# Reading a nanobody interface on an HTH-10 family regulator

The target, an HTH-10 family transcription regulator from Halobacteriales: MRYVKVSLVPEDGEIDPTGGTVAASPDHNYEAILHTNRLNDGTAVYLLKISGGPDGLDELFEASDNVLSYDISTLRDGVQAYLHTEPTDVGQALHDLTQRHELVIDMPIEYGPNGGISVASIGGEETVKEAIDDIPENLRVELERLSDYDPELQELSAMLTDRQREILDTAAELGYYQVPREATHQDIADHLGLSTTTVGEHLRKIEARMLSEIAG

The starting nanobody: EVQLQASGGGLVQAGGSLRLSCAASGRIRLIIGMAWFRQAPGKEREFVTAILWVDGRTSYTDSVKGRFTISRDNAKNTVYLEMNSLKPEDTAVYYCATDGSLSGDIPEGVDDYDYWGQGTQVTVSS

Predicted starting complex, target first:
């Protein structure tokens, strides 16, 4: 089984369950689709994480012809929104892909800075290749990650906070874990906008957490 | 329907340099990596070098290491092979290939690649 993460980037606009209304707002951005499901009548439900606080979201959702109903919950670091929506062309195509191919989507689906989404899937190599070929032509596909699916590694990775994962991924990308090393704590700190002391503390905690699981 | 167009071959004296390019066109949804293979007369097609698209990792066969450099231009779906310090034993038809395995390792087998270019002749005279 393969673990494949791709970016899906629209040629125009942003992937938006509201049909463009939230994407047009300068005060709110989608952060993630935590869950989504298509109903028998073709409508969809979404559980979303949105930045920018709750102010103005009621008005945006009510202004959208695509939103049938919604519920907003305020979090410490943003907003969680439940939406029931009419289908969008992109949303319907992506739901169709998950119906036609033997894939497991590793939720959540994260939004990128370019209006696209990052989708991680678990499936056989040929199934993943076939699903990529079925992605609508108006979405550009870029490979972000490719590895063997290893459930023990996924369990270890799940022990990390989002911040710890970002730091670990950056360290690996820069070559910090290569022999010989191709990056220093300073290189990682510069890339992430952190101090070298902070980077060192996080890496030590990450290493302690992960290595203690492997060590006898 | 993926097409690979390799170019840049020619005749060069030993110790010389050449730059090959290979551009992918047609229906391209995702490039996993691109590779160069070569085939001398009477011999089997052999791996030369490859580059992964996701992170730019490379692999080289021992006989070209330090002399050949693969690079990529993601925007143009193109790879380049800079060949320096050429030797007569580098004489071959050079082929580019793409759509390798989703294994995460760099595949080096002929059967690991689905799409192949027509090749470009490199001849190194003594």
């Amino acid at each position: 089984m393969r673990y494949v993460k791709v970016s899906l980037v629209p040629e125009d606009g942003e992937i938006d369950p509201t049909g463009g209304t939230v994407a047009a707002s300068p005060d709110h951005n989608y952060e993630a689709i935590l869950h989504t499901n298509r109903l028998n009548d073709g409508t969809a439900v979404y559980l979303l994480k949105i930045s920018g606080g709750p102010d103005g979201l009621d008005e945006l959702f009510e202004a959208s012809d695509n939103v049938l109903s919604y519920d907003i919950s305020t979090l410490r670091d943003g907003v969680q929104a439940y939406l029931h929506t009419e289908p969008t062309d992109v949303g319907q195509a992506l739901h169709d892909l998950t119906q036609r191919h033997e894939l497991v989507i590793d939720m959540p689906i994260e939004y990128g800075p370019n209006g696209g989404i990052s989708v991680a899937s678990i499936g056989g190599e040929e199934t993943v290749k076939e699903a990529i070929d079925d992605i609508p032509e108006n979405l550009r596909v870029e490979l972000e990650r490719l590895s063997d699916y290893d459930p023990e590694l996924q369990e270890l990775s799940a022990m990390l906070t989002d911040r710890q994962r970002e730091i670990l991924d950056t360290a690996a990308e820069l070559g910090y874990y290569q022999v010989p090393r191709e990056a220093t704590h300073q290189d990682i700190a510069d890339h992430l906008g952190l101090s070298t002391t902070t980077v060192g503390e996080h890496l030590r905690k990450i290493e302690a957490r992960m290595l203690s699981e492997i060590a006898g | 329907e993926v097409q690979l167009q390799a170019s840049g071959g020619g005749l060069v004296q030993a110790g010389g340099s050449l730059r090959l390019s290979c551009a992918a066109s047609g229906r391209i949804r995702l490039i996993i990596g691109m590779a160069w293979f070569r085939q001398a007369p009477g011999k089997e097609r052999e791996f030369v070098t490859a580059i992964l698209w996701v992170d730019g990792r490379t692999s080289y066969t021992d006989s070209v290491k330090g002399r050949f450099t693969i690079s990529r231009d993601n925007a143009k779906n193109t790879v380049y092979l800079e060949m320096n310090s050429l030797k007569p034993e580098d004489t071959a038809v050079y082929y580019c290939a793409t759509d390798g395995s989703l294994s995460g390792d760099i595949p080096e087998g002929v059967d690991d690649y689905d799409y192949w270019g027509q090749g470009t002749q490199v001849t190194v005279s003594s």

Numbering runs sequentially along each chain and follows no antibody scheme. The site spans a target helix bearing E125, V128, K129 and I132, a loop from I135 to E137, and strand residues including R2, L139, V141, L143 and L146.

Initially, the binder's CDR1 loop reaches the target loop through R27 and R29, and its L30 rests between helix and strand. In CDR2, V54 lies against target L143 and E144. In CDR3, L102 nestles against the helix, while D99 and D114 form salt bridges with target K129.

All structures and outcomes here are model predictions, and experiments might show something different. Each candidate is built from and compared with the template, the best design so far.

## CDR1 and CDR3 across the helix and strands

What does L30->I/S101->G/S103->H do? The candidate ranks about level with the template, which stays. Binder L30 touches target I132, V141, E142 and L143, whereas isoleucine, branched nearer its backbone, keeps only I132. In CDR3, H103 trades a backbone hydrogen bond with target R2 for a hydrogen bond to E125, and position 101 still only grazes E125. Gains and losses may cancel.

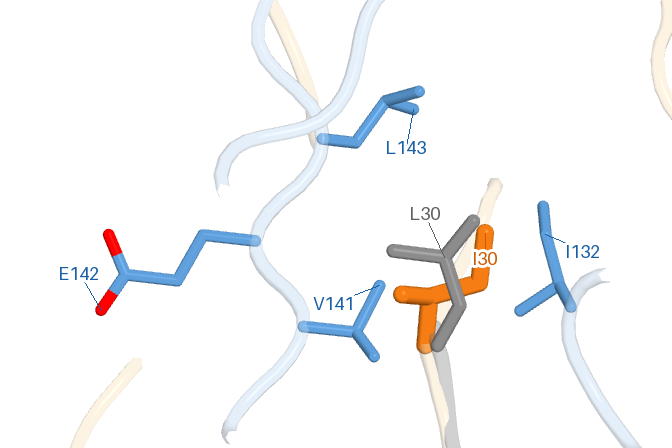
L30->I beside target I132, V141, E142 and L143, with the old side chain gray, the new one orange and target residues blue. Only one of the repeated predictions is pictured each time, with dashes for its possible hydrogen bonds; a bond that most other predictions lack is treated as absent in the text.

How does R29->K/S103->Y fare? Predicted affinity is lower. The template's R29 hydrogen-bonds to the backbone of target I135, P136 and L139, a spread that lysine's single amino group may struggle to cover. Tyrosine also adds bulk where binder S103 meets target R2. The candidate cannot be placed reliably, so either explanation is an inference.

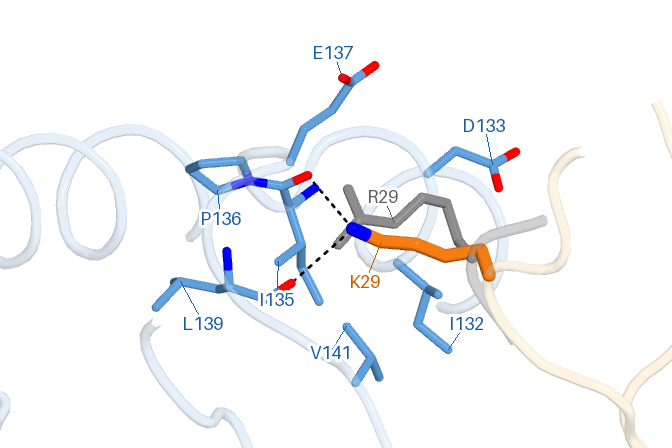
R29->K with target residues including I135, P136 and L139.

What comes of L30->I/G104->V? It ranks higher and becomes the template. Binder G104 only brushes target R2 and L146, but valine settles against both, plus S147 and D148. Binder I30 touches target I132 and L143, and S103 loses its bond to target R2. Added packing on the strands is a plausible cause, although the valine is not tested alone.

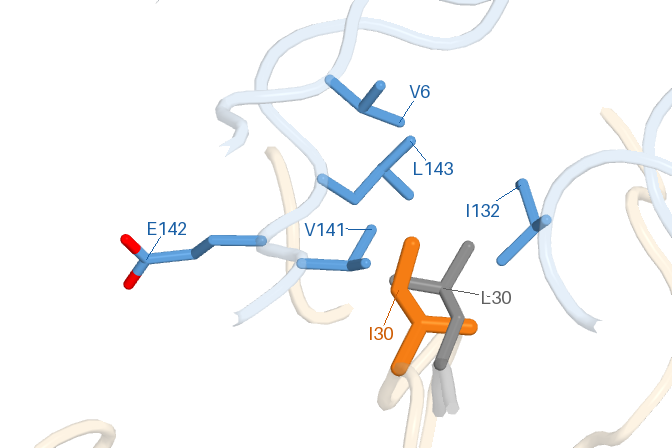
L30->I with target V6, I132, V141, E142 and L143.

Where does R29->I/I30->K/G100->Y land? It ranks far lower, with no dependable binding geometry. Isoleucine cannot supply R29's side-chain hydrogen bonds to the target loop, lysine brings charge to the hydrophobic target pair I132 and L143, and tyrosine enlarges a position whose backbone bonds to target K129. Any of these could contribute.

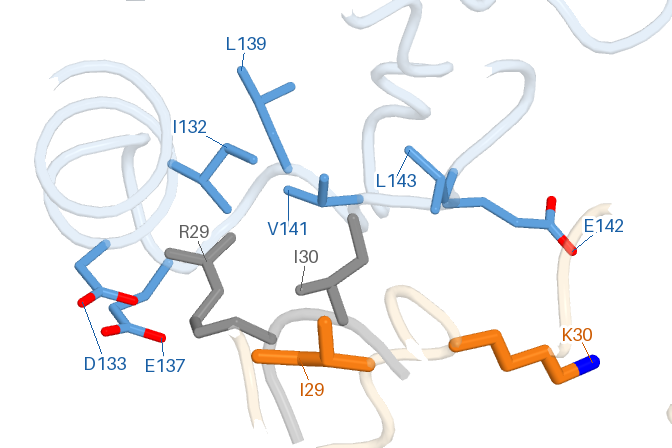
R29->I/I30->K laid onto the earlier design's pose, near target I132, L139, V141 and L143.

## Around target L146 and the neighboring loop

What happens with L52->R/G100->L? This candidate is predicted to bind better, and both edits enter the template. In CDR2, L52 has no lasting contact, while the longer arginine donates a hydrogen bond to the backbone of target L146. Binder I32 now leans on L146 too. L100 gives up glycine's backbone bond to target K129, so the gains on the strand may outweigh a loss on the helix.

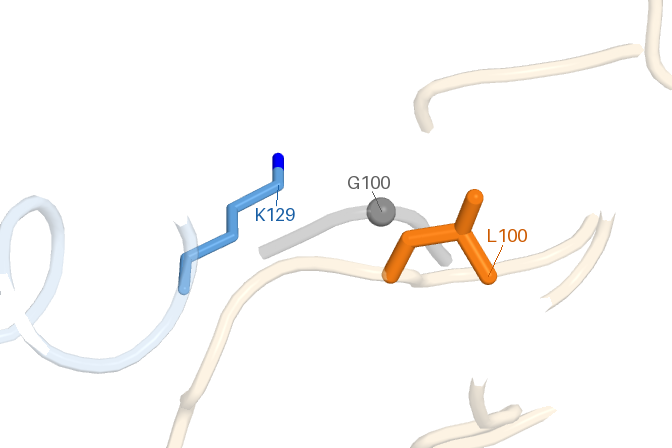
G100->L beside target K129.

How does G33->A/R52->F/L100->G compare? It ranks lower. Phenylalanine's ring has no hydrogen-bond donor and merely skims target L146, although binder V104 gains packing there. A33 in CDR1 stays clear of the target, and G100 does not recover its bond to target K129. Losing the arginine's bond is the most visible possible cause.

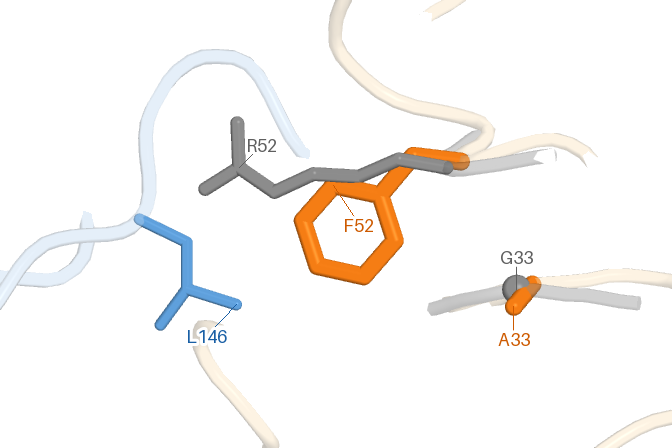
R52->F/G33->A with target L146.

What follows from I32->M/R57->E? The candidate is predicted to bind worse. Methionine extends CDR1's contact from target L146 to L143 as well, yet binder R52 loses its bond to L146 and binder L102 its packing there. Position 57 in CDR2 makes no steady contact with either charge. A longer side chain at 32 may unsettle its neighbors, though the charge reversal could also matter.

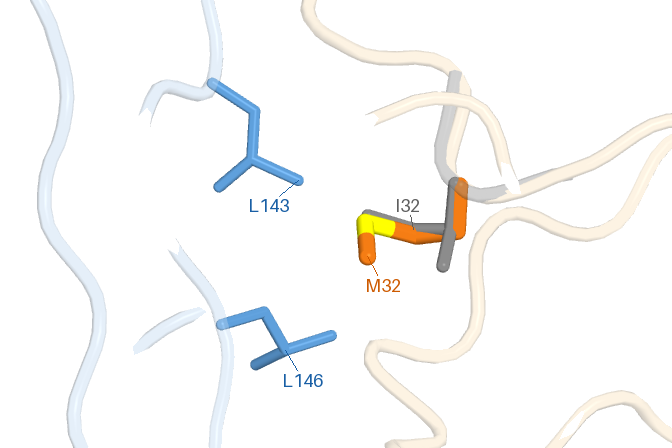
I32->M with target L143 and L146.

What about R29->K/R52->Y? Predicted affinity is lower than the template's. Binder K29 lies against target D133 and keeps a bond to the I135 backbone, but those to P136 and L139 disappear. Binder Y52 only grazes target L146. Both edits remove a guanidinium group from exposed target backbone, suggesting that retaining just a charge or a donor may be insufficient.

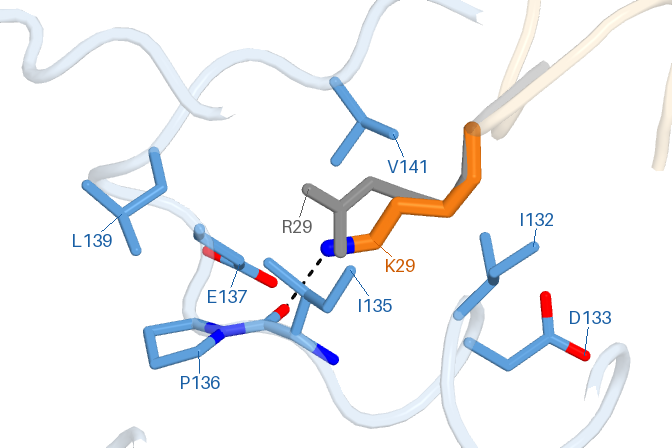
R29->K with target residues including D133, I135, P136 and L139.

## The helix face and the rim

What is the effect of L102->S/V104->N? Predicted affinity is far lower, and no trustworthy pose emerges. The template's L102 fits against target E125, V128, K129 and L146 while its backbone bonds to R2 and E125. Its V104 covers target R2, S147 and D148. Small polar replacements probably sacrifice much of this packing and are costly to remove from water.

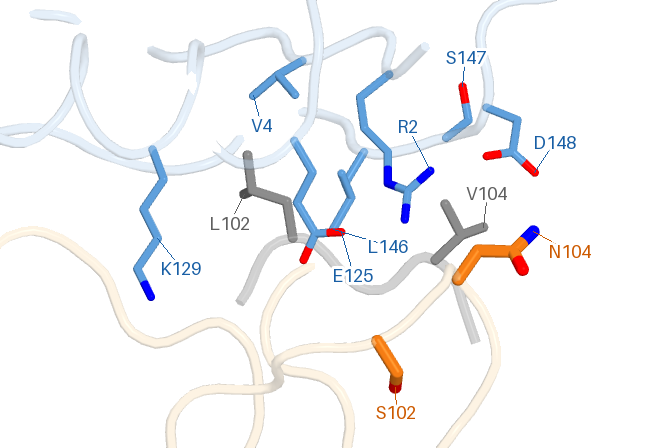
L102->S/V104->N laid onto the earlier design's pose, near target R2, E125, K129, L146 and D148.

Does R27->Y/I30->V/S101->N shift the ranking? It stays about the same, so the template is kept. Tyrosine forfeits binder R27's salt bridge with target E137, while N101 gains a hydrogen bond to target K129. V30 remains on target I132 and exchanges V141 for L143. The salt bridge appears dispensable in this combination, perhaps because the new bond compensates.

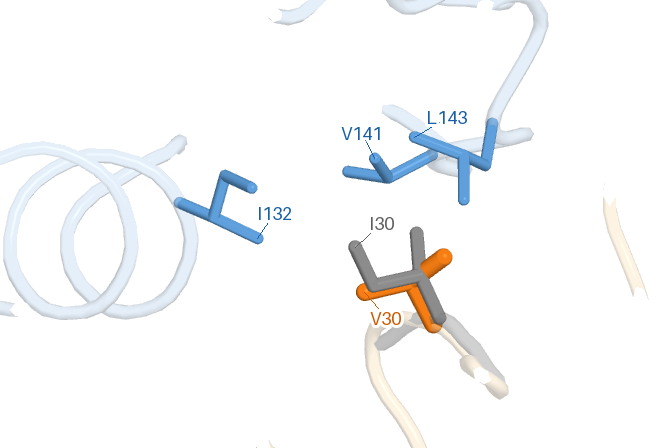
I30->V with target I132, V141 and L143.

And I32->V/D55->H/D114->N? Predicted affinity is essentially unchanged, and the edits are not adopted. The shorter V32 loosens against target L146, and binder R52 loses its bond there. Meanwhile H55 in CDR2 rests on target T170 and E173, where aspartate only brushes E173. Position 114 has no steady contact before or after. New packing at the rim may offset the losses.

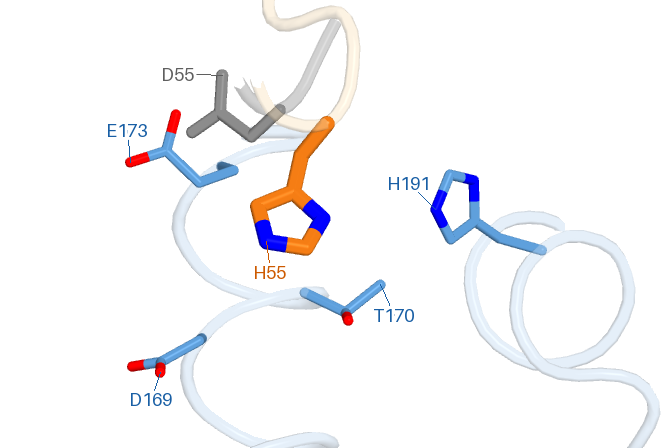
D55->H with the old binder laid onto the new pose, near target D169, T170, E173 and H191.

How does R52->I/S101->G turn out? It ranks below the template. Isoleucine, shorter and nonpolar, loses the bond to target L146, and binder V104 slips off target D148. Position 101 hardly meets target E125 and K129 either way. The contacts point toward position 52, but glycine could also loosen CDR3.

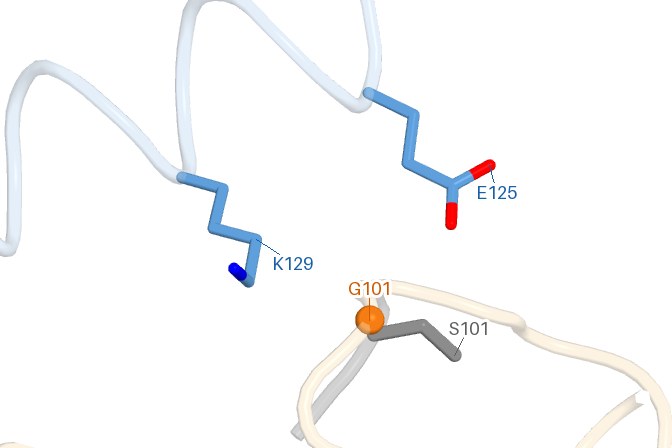
S101->G with target E125 and K129.

What does R29->N/L102->R/V104->T bring? The candidate is predicted to bind far worse, and its placement is uncertain. Asparagine is probably too short to reproduce R29's bonds to the target loop. Arginine puts charge where L102 meets target V128 and L146, and threonine makes the valine contact more polar. Their separate costs cannot be told apart.

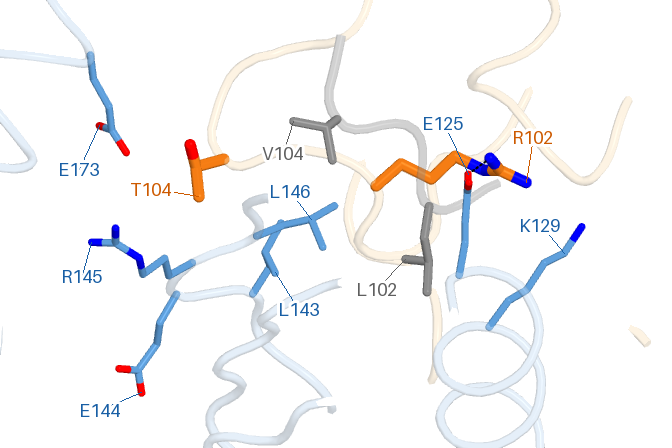
L102->R/V104->T with target residues including E125, K129, L143 and L146.

## In and around the binder's contact loops

Where does W53->M/S101->G stand? It ranks lower. Neither tryptophan nor methionine at CDR2 position 53 holds a steady target contact, and position 101 stays at the fringe of target E125 and K129. The contacts do not explain this result.

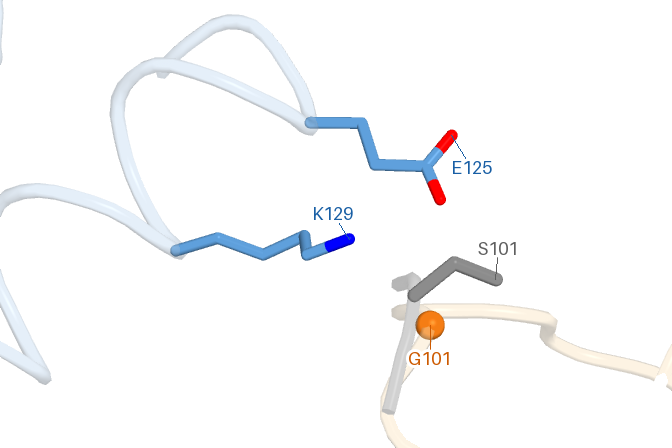
S101->G beside target E125 and K129.

What results from G33->A/D99->H/V110->I? Predicted affinity is higher, and this candidate becomes the template. Position 33 in CDR1 and positions 99 and 110 in CDR3 lack steady target contacts before and after; D99's initial salt bridge is already gone. Direct contacts therefore offer no explanation, though the edits might support the loops from within.

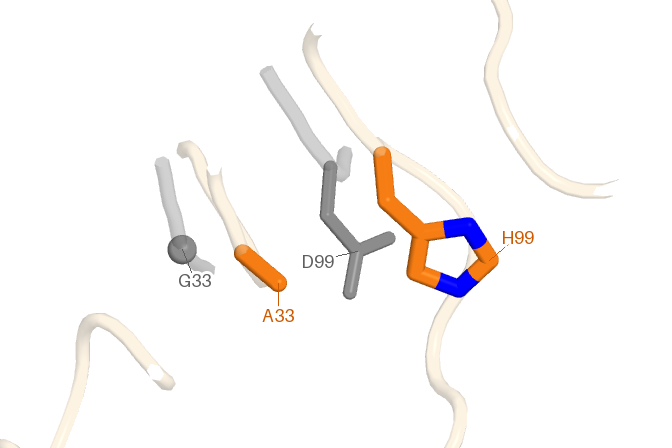
G33->A/D99->H, with no target residue close enough to be drawn.

How does R27->D/R29->Y/D55->E perform? It ranks far lower and yields no reliable pose. Aspartate puts a negative charge where binder R27 pairs with target E137, inviting repulsion. Tyrosine is unlikely to reproduce R29's bonds to both target I135 and L139. Binder D55 has no steady contact in this template, making the CDR1 edits the likelier causes.

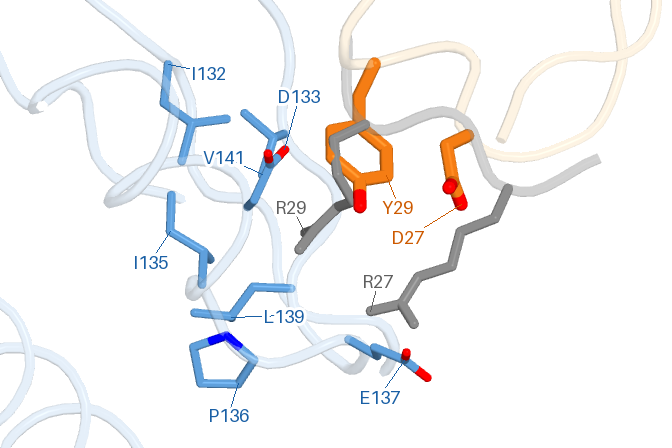
R29->Y/R27->D laid onto the earlier design's pose, near target I135, P136, E137 and L139.

What does R52->F/V104->G change? Predicted affinity is far lower. Binder F52 only skims target L146, without arginine's hydrogen bond. G104 keeps a faint touch on target R2 in place of valine's packing on R2, S147 and D148. Weakening neighboring holds on the same strand together may account for the size of the drop.

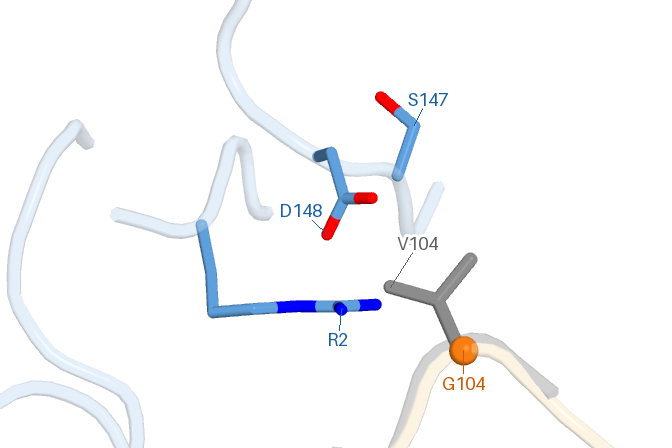
V104->G with target R2, S147 and D148.

## The whole interface

The best design carries L30->I/G33->A/L52->R/D99->H/G100->L/G104->V/V110->I. It ranks far higher than the start, and its interface is predicted with moderate confidence.

Its sequence: EVQLQASGGGLVQAGGSLRLSCAASGRIRIIIAMAWFRQAPGKEREFVTAIRWVDGRTSYTDSVKGRFTISRDNAKNTVYLEMNSLKPEDTAVYYCATHLSLSVDIPEGIDDYDYWGQGTQVTVSS

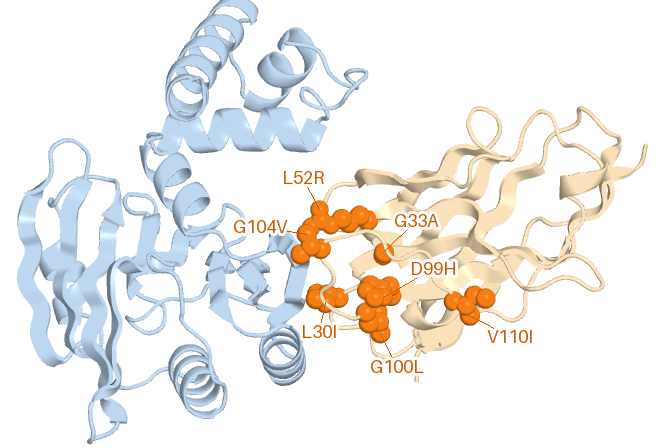
The final complex, with the target pale blue, the binder pale orange and side chains that differ from the start as orange spheres.

The predictions favor hydrophobic packing flanked by arginines that reach target backbone. Binder L102 covers target V128, K129 and L146, and a compact valine at 104 covers R2, S147 and D148. An aliphatic residue at binder 30 suits target I132, with leucine, isoleucine and valine all appearing workable. Binder I32 and V54 add packing along the strand.

For polar contacts, the predictions favor R29 at the backbone of target I135 and L139, and R52 at that of L146. Every candidate replacing either arginine ranks lower, although one that keeps R52 loses its bond without a net penalty. Binder R27 pairs with target E137 but seems more replaceable.

The predictions disfavor candidates with charged or polar residues at binder 30, 102 or 104, glycine at 104, or an acid facing target E137. Residues without direct contacts also appear to matter, so W53, A33, H99 and I110 are reasonable to retain. Because every candidate combines edits, each of these preferences remains an inference.